The target was a phage tail assembly protein, or possibly one domain of it: MSEKKQNKAMQVATSEAVDERVYTLSRPFSFEGKEYTELVLDFDSLSGGDLLSCESQLKTVTDANEFIPMKEISKPYLALVVARAAKVPVELIQNLPAKDFSKVTLRAQNFLLT

The starting antibody Fv, with its heavy and light chains each numbered sequentially: VH: EVQLVESGGGLIQPGGSLRLSCAASGLTLRGNMLSWVRQAPGKGLEWVSVIIKGDRTFYADSVKGRFTISRDNSKNTLYLQMNSLRAEDTAVYYCARMNQPDDSWGQGTLVTVSS VL: DIQMTQSPSSLSASVGDRVTITCQASQDVEEGLNWYQQKPGKAPKLLIYDADDLQTGVPSRFSGSGSGTDFTFTISSLQPEDIATYYCQQHLEFPYTFGQGTRLEIK

In silico complex, binder last:
């Protein structure tokens, strides 16, 4: 079992209240001189304005004429939503190991679908 | 705690219509994603339909145009309207919240489509 | 639509054996792959989500691995209560799809 899996199992065994917003990175990650071991993904704090800002920002980082039929599965859009929820630059999210990037963007997808 | 209870299954002739209900408790009235998943006798699981945020709906190709998913937030109840039923629609129908790690399933209701 | 193919379709193993089931997606599903257990007459139960995250209350003998198109489900030491059919399921995009299932028997 990976270190992440063992740590999660231990937390559940020792606490009734797990902060479901917390995503534990697969390993410590350094970005711009800071080391991260977790991200706090506070999706519930996001407003409609936050999501519209992510949509506007998406147009600046993709082809403005590109049709995106379902933003809820668009990885560039999901990364922007994750970054806003975690209060980090989107470049941090884009530079995560592929496994962590996939996991945090899947959480954003889940939030947008519910 | 989320509880999901299906009802409305039964025996119906091909070409007939049937409406399934799923009474939910422990869900908020807003933003919940609920699915229908079916299992033909002795067969595997087949995802059928989902209703998501904003009442947007998605369907498996096998049921598209014949089945309609809907919900009544005042009754906290999900529905599956099944029209133009075929023998291959015979299955146990589950109502499910498939929202990892929040995963909850009902016990299913049997629909049998036979002459 | 993303097709999910499980191997084997069925298997028989002894208590204490290591059991491995594989699942292959027809296209990249990243980590968006779940494993369900279904006992006869019961609804499916989520064991592992997002490829390798163990659901609360699931014994540590269950594990998952893989990414992209190739995934593996493992029971490290088979127990009598693990008799069930196991399904993989992708949730990267609609329509959600399941593997055809793997029926696991003891002895």
């Amino acid at each position: 079992m990976s270190e992440k899996k063992q740590n999660k199992a231990m937390q559940v065994a020792t606490s009734e209240a797990v902060d479901e917003r917390v995503y534990t990175l697969s390993r410590p990650f350094s970005f711009e001189g800071k080391e991260y071991t977790e991200l706090v993904l506070d999706f519930d704090s996001l407003s409609g304005g936050d999501l519209l800002s992510c949509e506007s920002q998406l147009k600046t980082v993709t082809d403005a004429n590109e049709f995106i039929p379902m933003k809820e599965i668009s990885k560039p859009y999901l990364a922007l939503v994750v970054a806003r929820a975690a209060k980090v630059p989107v470049e941090l999210i884009q530079n995560l190991p592929a496994k962590d990037f996939s996991k945090v963007t899947l959480r954003a997808q889940n939030f947008l679908l519910t | 705690e989320v509880q999901l209870v299906e009802s409305g299954g039964g025996l119906i002739q091909p070409g007939g219509s049937l409406r399934l209900s799923c009474a939910a408790s422990g869900l908020t009235l807003r933003g919940n994603m609920l699915s229908w998943v079916r299992q033909a006798p002795g067969k595997g699981l087949e995802w059928v339909s989902v209703i998501i945020k904003g009442d947007r709906t998605f369907y498996a190709d096998s049921v598209k145009g014949r089945f309609t998913i809907s919900r009544d937030n005042s009754k906290n109840t999900l529905y599956l309207q099944m029209n133009s039923l075929r023998a291959e629609d015979t299955a146990v129908y589950y109502c499910a919240r498939m929202n990892q790690p929040d995963d909850s399933w009902g016990q299913g209701t049997l629909v049998t489509v036979s002459s | 639509d993303i097709q999910m193919t499980q191997s084997p379709s069925s298997l028989s193993a002894s208590v204490g054996d290591r059991v491995t089931i594989t699942c292959q997606a027809s296209q990249d599903v990243e980590e968006g792959l779940n494993w369900y257990q279904q006992k006869p007459g019961k609804a499916p139960k989520l064991l592992i989500y997002d490829a390798d995250d163990l659901q609360t209350g699931v014994p540590s003998r269950f594990s998952g691995s893989g990414s992209g198109t190739d995934f593996t489900f493992t029971i490290s030491s088979l127990q009598p209560e693990d008799i069930a059919t196991y399904y993989c399921q992708q949730h990267l995009e609609f329509p959600y799809t399941f593997g055809q299932g793997t029926r696991l028997e003891i002895k």

All structures and binding effects described here were model predictions, and experiments might show something different.

The first mutant was heavy L29->R/K53->A. Heavy L29, in CDR-H1, had no lasting contact with the target, while heavy K53, in CDR-H2, lay against target T114 and made a main-chain hydrogen bond with L113. The mutant was a better predicted binder and became the baseline. The arginine formed a salt bridge with target D44, the alanine kept the main-chain bond, and heavy M33 picked up contact with T114. The new charge pair was a plausible cause, although neither edit was tested alone.

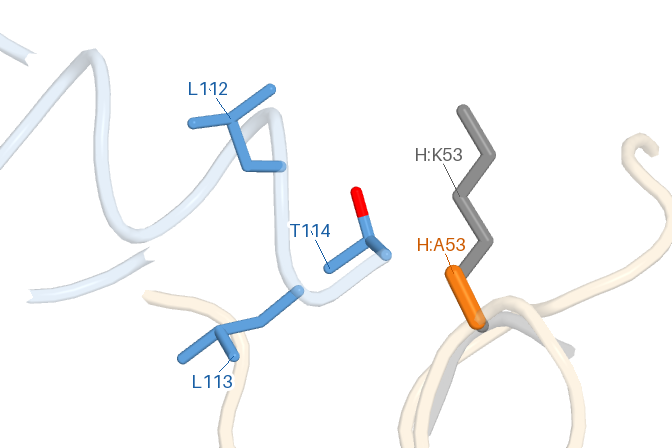
Heavy K53->A beside target L112, L113 and T114, with the old side chain in gray, the new one in orange and the target's residues in blue. These views use one predicted model apiece and draw its polar contacts as dashes; some don't hold up in repeat predictions, and the text doesn't count them.

Next came heavy R29->Y/M33->V/A53->L with light D50->Y. On the heavy chain, R29 had paired with target D44, M33 had rested on L113 and T114, and A53 had bonded to L113. Light D50, in CDR-L2, had touched target K103 and bonded to it through its own backbone. The calculation strongly disfavored this mutant. It yielded no reliable bound structure, so the contacts could not show which edit was responsible.

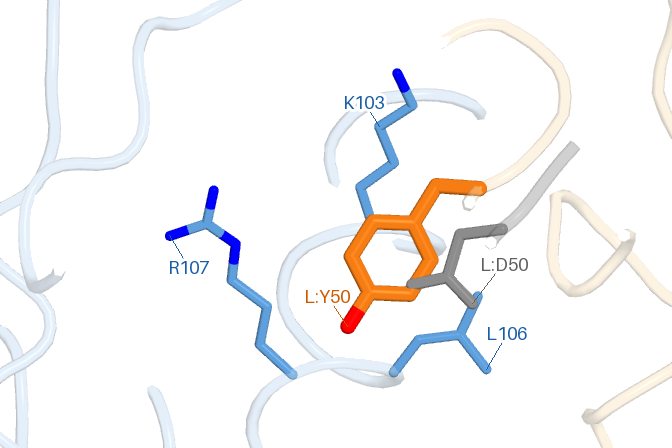
Light D50->Y with target K103, L106 and R107.

Light E31->W changed a CDR-L1 glutamate that lay along target K99, S102 and K103, with its backbone bonded to S102. The modelled interface improved, and the edit joined the baseline. Tryptophan kept those contacts and also reached A98. Lysines have long hydrocarbon stems beneath their charges, and a broad ring probably covered this stretch of helix more fully than glutamate had.

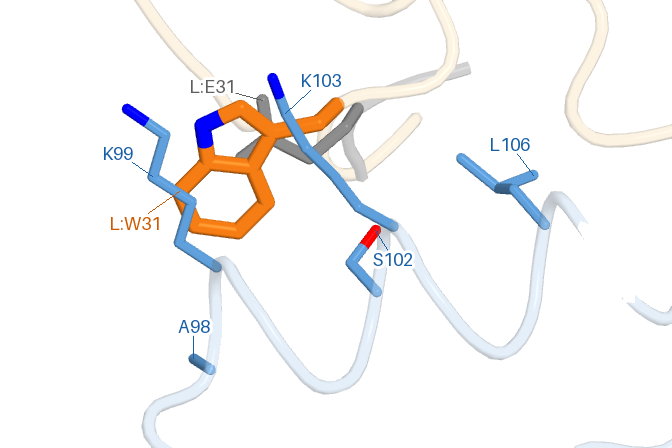
Light E31->W with target A98, K99, S102, K103 and L106.

Heavy D102->K reversed a CDR-H3 charge that sat near the similarly negative target E20. Predicted binding was essentially unchanged, and the baseline stayed as it was. The lysine did form a salt bridge with E20, but heavy N99 lost contact with target T114. That loss may have offset the gain, or the charge pair may have been worth little in competition with water.

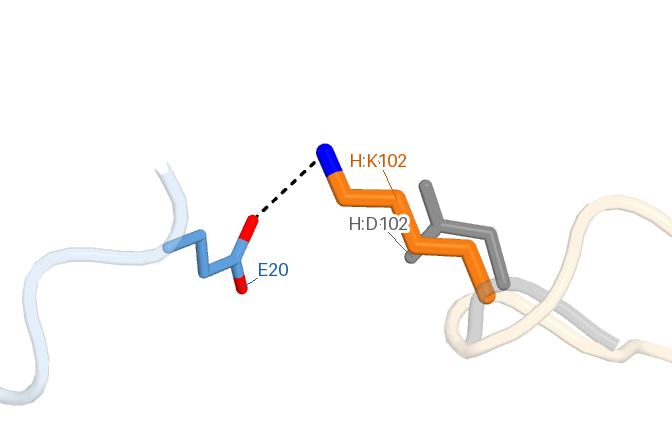
Heavy D102->K with target E20.

In heavy I52->L/Q100->Y, the original CDR-H2 isoleucine had leaned on target L113, and the CDR-H3 glutamine had bonded through its backbone to N110. This mutant was inferior by the score. Leucine still met L113, and tyrosine kept the bond while settling against R107 and N110. Heavy R56 also gained contacts with target P69 and M70. However, heavy A53 lost its main-chain bond to L113, which suggested that the added contacts had cost CDR-H2 its fit there.

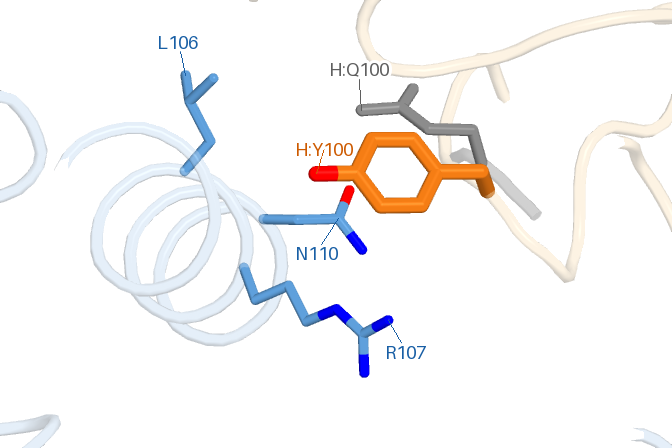
Heavy Q100->Y with target L106, R107 and N110.

Heavy G31->N/R56->F/F58->I was combined with light D53->N. Heavy G31 had only grazed target L113 and T114, and heavy F58 had rested on M70. Heavy R56 and light D53 had made salt bridges with target E72 and K103, respectively. The modelled interface deteriorated. Heavy N31 merely brushed T114, heavy F56 and I58 found no stable partners, and light N53 held K103 by a neutral hydrogen bond. Backbone bonds to target Q109 and N110 also disappeared. Giving up charge pairs along with the M70 contact probably accounted for much of the decline.

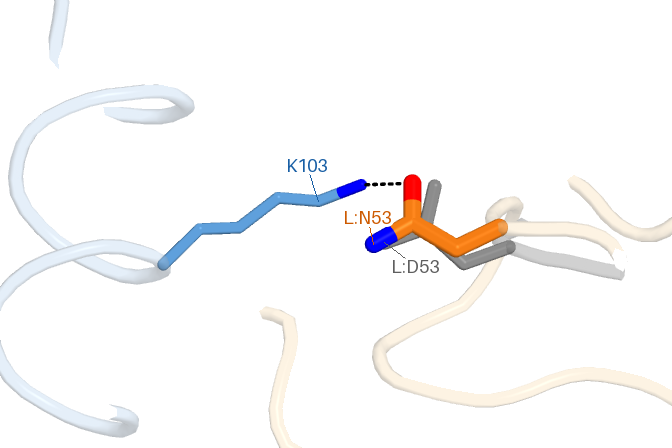
Light D53->N with target K103.

Light D50->A trimmed the aspartate whose backbone bonded to target K103. The result was a poorer predicted binder. Alanine kept that bond and even sat against K103, so no lost contact explained the outcome. The aspartate's negative charge may have helped beside this basic patch without forming a direct salt bridge.

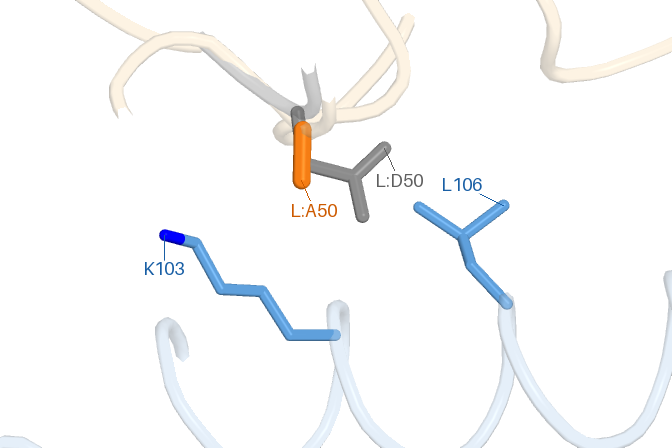
Light D50->A with target K103 and L106.

Another mutant joined heavy I52->F/R56->H/D102->M to light G32->R. Heavy I52 had contacted target L113, heavy R56 had paired with E72, and heavy D102 had sat near E20. Light G32, in CDR-L1, had only skimmed target L106. By the score, this combination was far inferior. No dependable complex emerged to explain why, though crowding by the larger residues at heavy 52 and light 32 was one possibility.

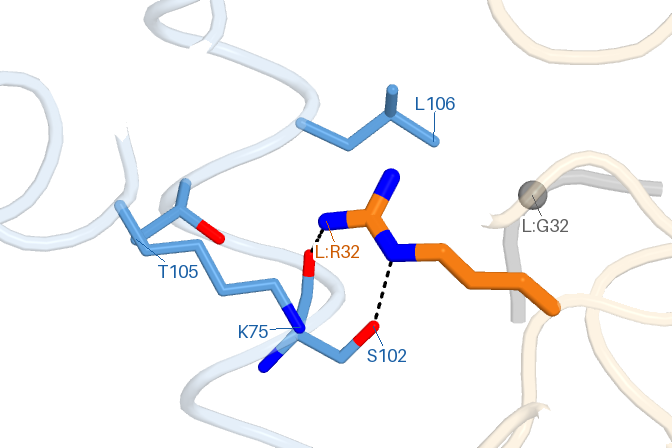
Light G32->R with target K75, S102, T105 and L106.

Heavy A53->K/M98->L with light G32->A/Q55->A restored the original CDR-H2 lysine and altered that same glycine. Heavy A53 had held target L113 through the main chain, and light G32 had been at the fringe of L106. Heavy M98 in CDR-H3 and light Q55 in CDR-L2 had no persistent target contacts. The calculation favored this mutant, and all four edits entered the baseline.

The lysine kept the L113 bond and added a hydrogen bond to the backbone of target F111, while the methyl group of light A32 settled on L106. Heavy L98 and light A55 remained out of contact. The gain came despite the loss of backbone bonds from heavy Q100 to target N110 and from light H91 and L92 to target Q109. The new lysine and alanine contacts offered the most direct explanation, but the credit could not be divided among the edits.

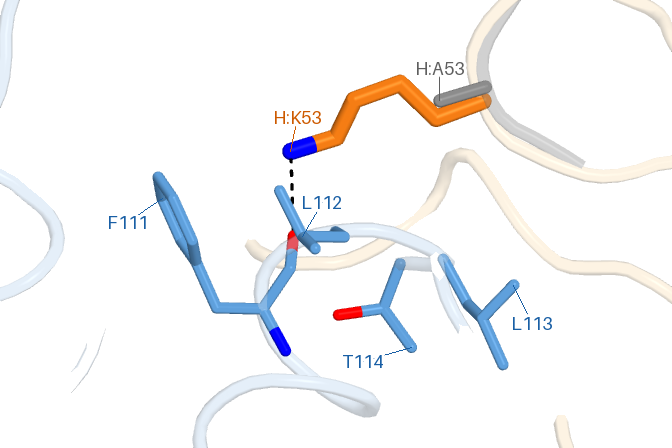
Heavy A53->K with target F111, L112, L113 and T114.

Heavy K53->M with light F94->R replaced the lysine bonded to target F111 and L113, and a CDR-L3 phenylalanine that lay against M70 and L113. This was a much poorer predicted binder. Methionine kept the main-chain bond and touched T114, but had no amino group to offer F111. The arginine scarcely reached L113, heavy F58 came away from M70, and heavy N32 lost its bond to T114. A charged residue probably suited the hydrophobic M70 and L113 surface badly, though the lysine edit may have contributed too.

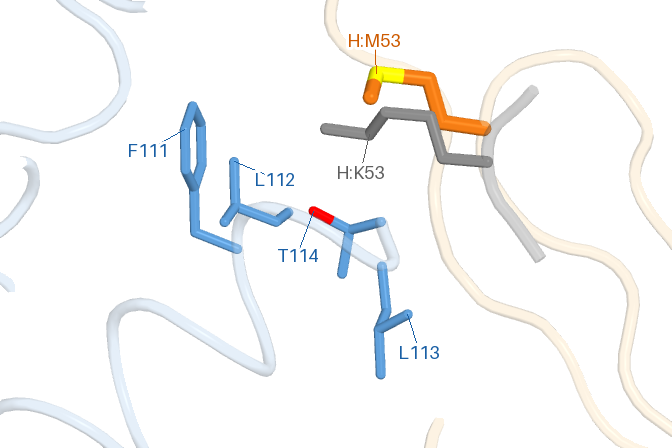
Heavy K53->M with target F111, L112, L113 and T114.

The next mutant was heavy R29->Y/Q100->L with light D50->Y/D53->W. In the baseline, heavy R29 paired with target E20 as well as D44, and heavy Q100 only brushed N110. Light D50 had its backbone bond to target K103, and light D53 its salt bridge. The calculation disfavored the change. Heavy Y29 rested on D44, and heavy L100 stayed marginal. Light Y50 kept its bond and reached target L106 and R107, while light W53 spread over Y23, K103 and R107. The wider aromatic contact apparently did not repay the lost salt bridges.

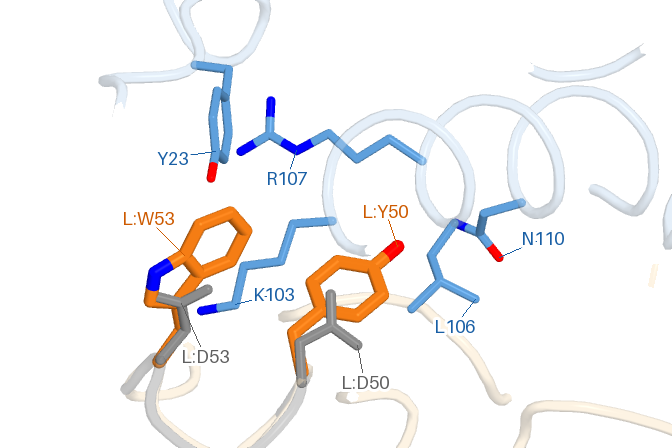
Light D50->Y/D53->W with target Y23, K103, L106, R107 and N110.

Heavy F58->M exchanged the CDR-H2 ring that rested on target M70. The modelled interface was about as good as before, and the baseline kept phenylalanine. Methionine also lay against M70, and light W31 regained a backbone bond to target S102. This position seemed to accept a flexible hydrophobic side chain as readily as a ring.

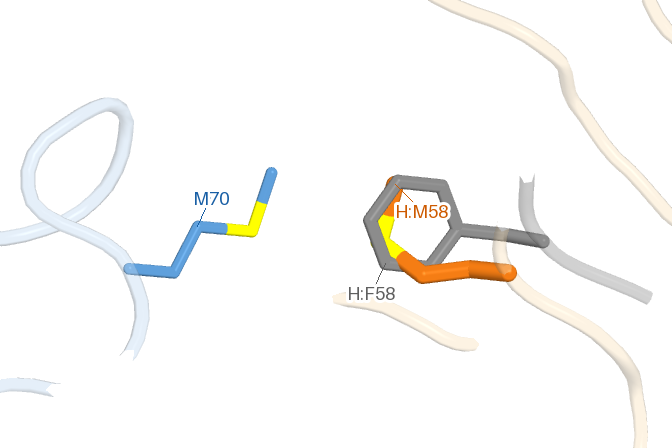
Heavy F58->M with target M70.

Light F94->Y added a hydroxyl to the ring lying against target M70 and L113. The modelled interface deteriorated. Tyrosine made only glancing contact with either residue. Elsewhere, heavy R29 lost its salt bridge with target D44, and heavy K53 its bond to F111. The polar hydroxyl probably fitted this hydrophobic spot poorly and shifted the antibody, consistent with the weak contact that arginine had made there.

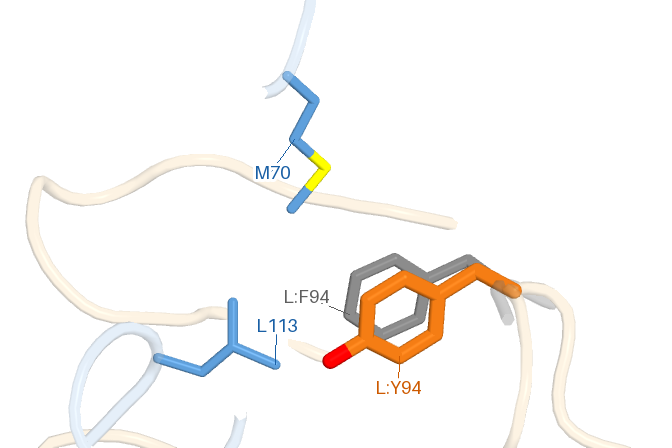
Light F94->Y with target M70 and L113.

Heavy K53->E/R56->Y/F58->L was paired with light D53->Y. Heavy K53 had bonded to target F111 and L113, heavy R56 had engaged E72 and the backbone of P69, and heavy F58 had covered M70. Light D53 had paired with target K103. The mutant was far inferior by the score. Leucine kept the M70 contact, but heavy E53 only skimmed L112 through T114, heavy Y56 had no regular partner, and light Y53 touched K103 without a charge pair. Glutamate cannot donate a hydrogen bond to a backbone carbonyl as lysine can, and the combined loss of polar anchors was the likely cause.

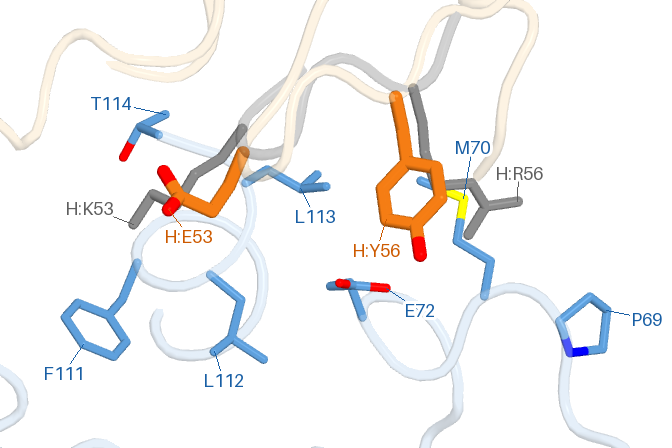
Heavy K53->E/R56->Y with target P69, M70, E72 and F111 through T114.

Heavy R29->F/Q100->R came together with light W31->L/A32->G. Heavy R29 had bridged target E20 and D44, and heavy Q100 had been at the edge of N110. Light W31 had covered target A98, K99, S102 and K103, and light A32 had met L106. The modelled interface deteriorated sharply. Heavy R100 made hydrogen bonds with target L106, Q109 and N110, but heavy F29 lost hold of the target, light L31 fell short of A98, and light G32 hardly reached L106. These losses, all at positions changed in earlier gains, seemed to outweigh the new bonds.

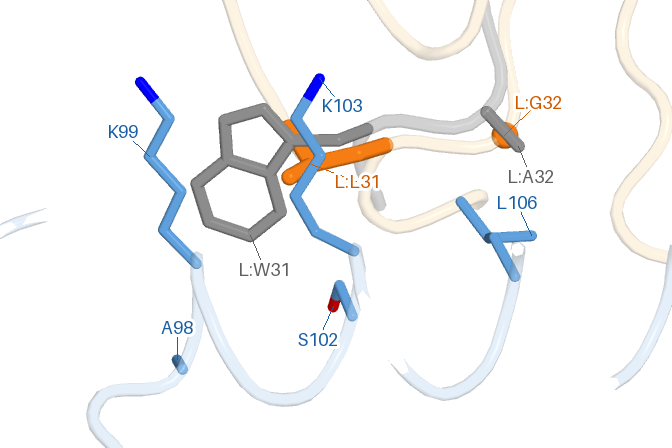
Light W31->L/A32->G with target A98, K99, S102, K103 and L106.

Heavy N32->D altered a CDR-H1 asparagine that touched target T114 and hydrogen-bonded to its backbone. The calculation showed no clear preference, so the baseline was retained. Aspartate only brushed L113 and T114, but heavy R30 gained a hydrogen bond to T114, which may have compensated.

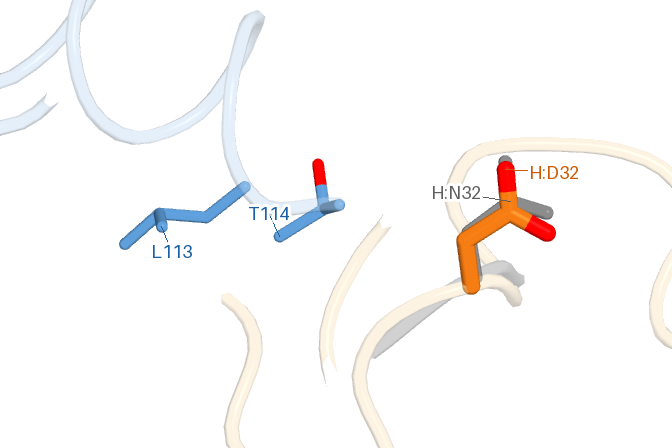
Heavy N32->D with target L113 and T114.

The best design overall carried heavy L29->R/M98->L and light E31->W/G32->A/Q55->A, with heavy K53 back in place. It was a far better predicted binder than the start, and its interface was modelled with confidence: VH: EVQLVESGGGLIQPGGSLRLSCAASGLTRRGNMLSWVRQAPGKGLEWVSVIIKGDRTFYADSVKGRFTISRDNSKNTLYLQMNSLRAEDTAVYYCARLNQPDDSWGQGTLVTVSS VL: DIQMTQSPSSLSASVGDRVTITCQASQDVEWALNWYQQKPGKAPKLLIYDADDLATGVPSRFSGSGSGTDFTFTISSLQPEDIATYYCQQHLEFPYTFGQGTRLEIK

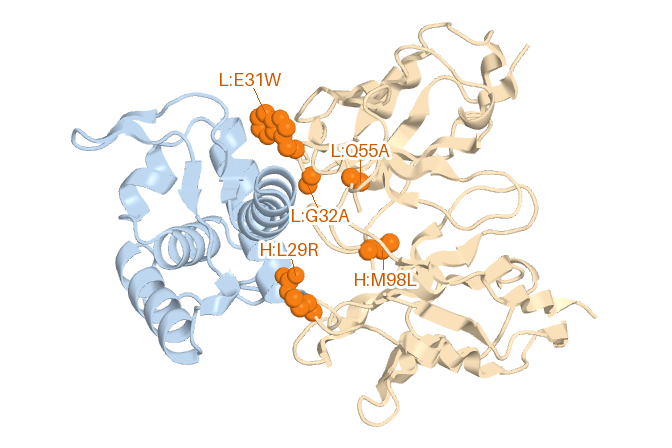
The whole final complex, with the target in pale blue, the binder in pale orange and the side chains that differ from the start as orange spheres.

For this target, the predictions favored hydrophobic cover of M70 and L113, supplied by heavy M33, I52 and F58 and light F94. Methionine served equally well at heavy 58, whereas even tyrosine was disfavored at light 94. Along the target helix from A98 to L106, they favored a broad ring at light 31, the clearest individual gain, and a small alanine at light 32, which was only tested alongside other edits.

Around these surfaces, the favored designs matched the target's charges. Arginine at heavy 29 faced E20 and D44, arginine at heavy 56 faced E72, light E30 met K75, and aspartates at light 50, 52 and 53 lay by K99 and K103. Lysine at heavy 53 bonded to the target's backbone at F111 and L113, although most of the evidence for these polar positions came from combined edits. The predictions argued against removing the charge at light 50, trading salt bridges for aromatic bulk, or disturbing the main-chain bond to L113. Extra contacts from heavy 100 or 102 brought no net predicted gain in the mutants that made them.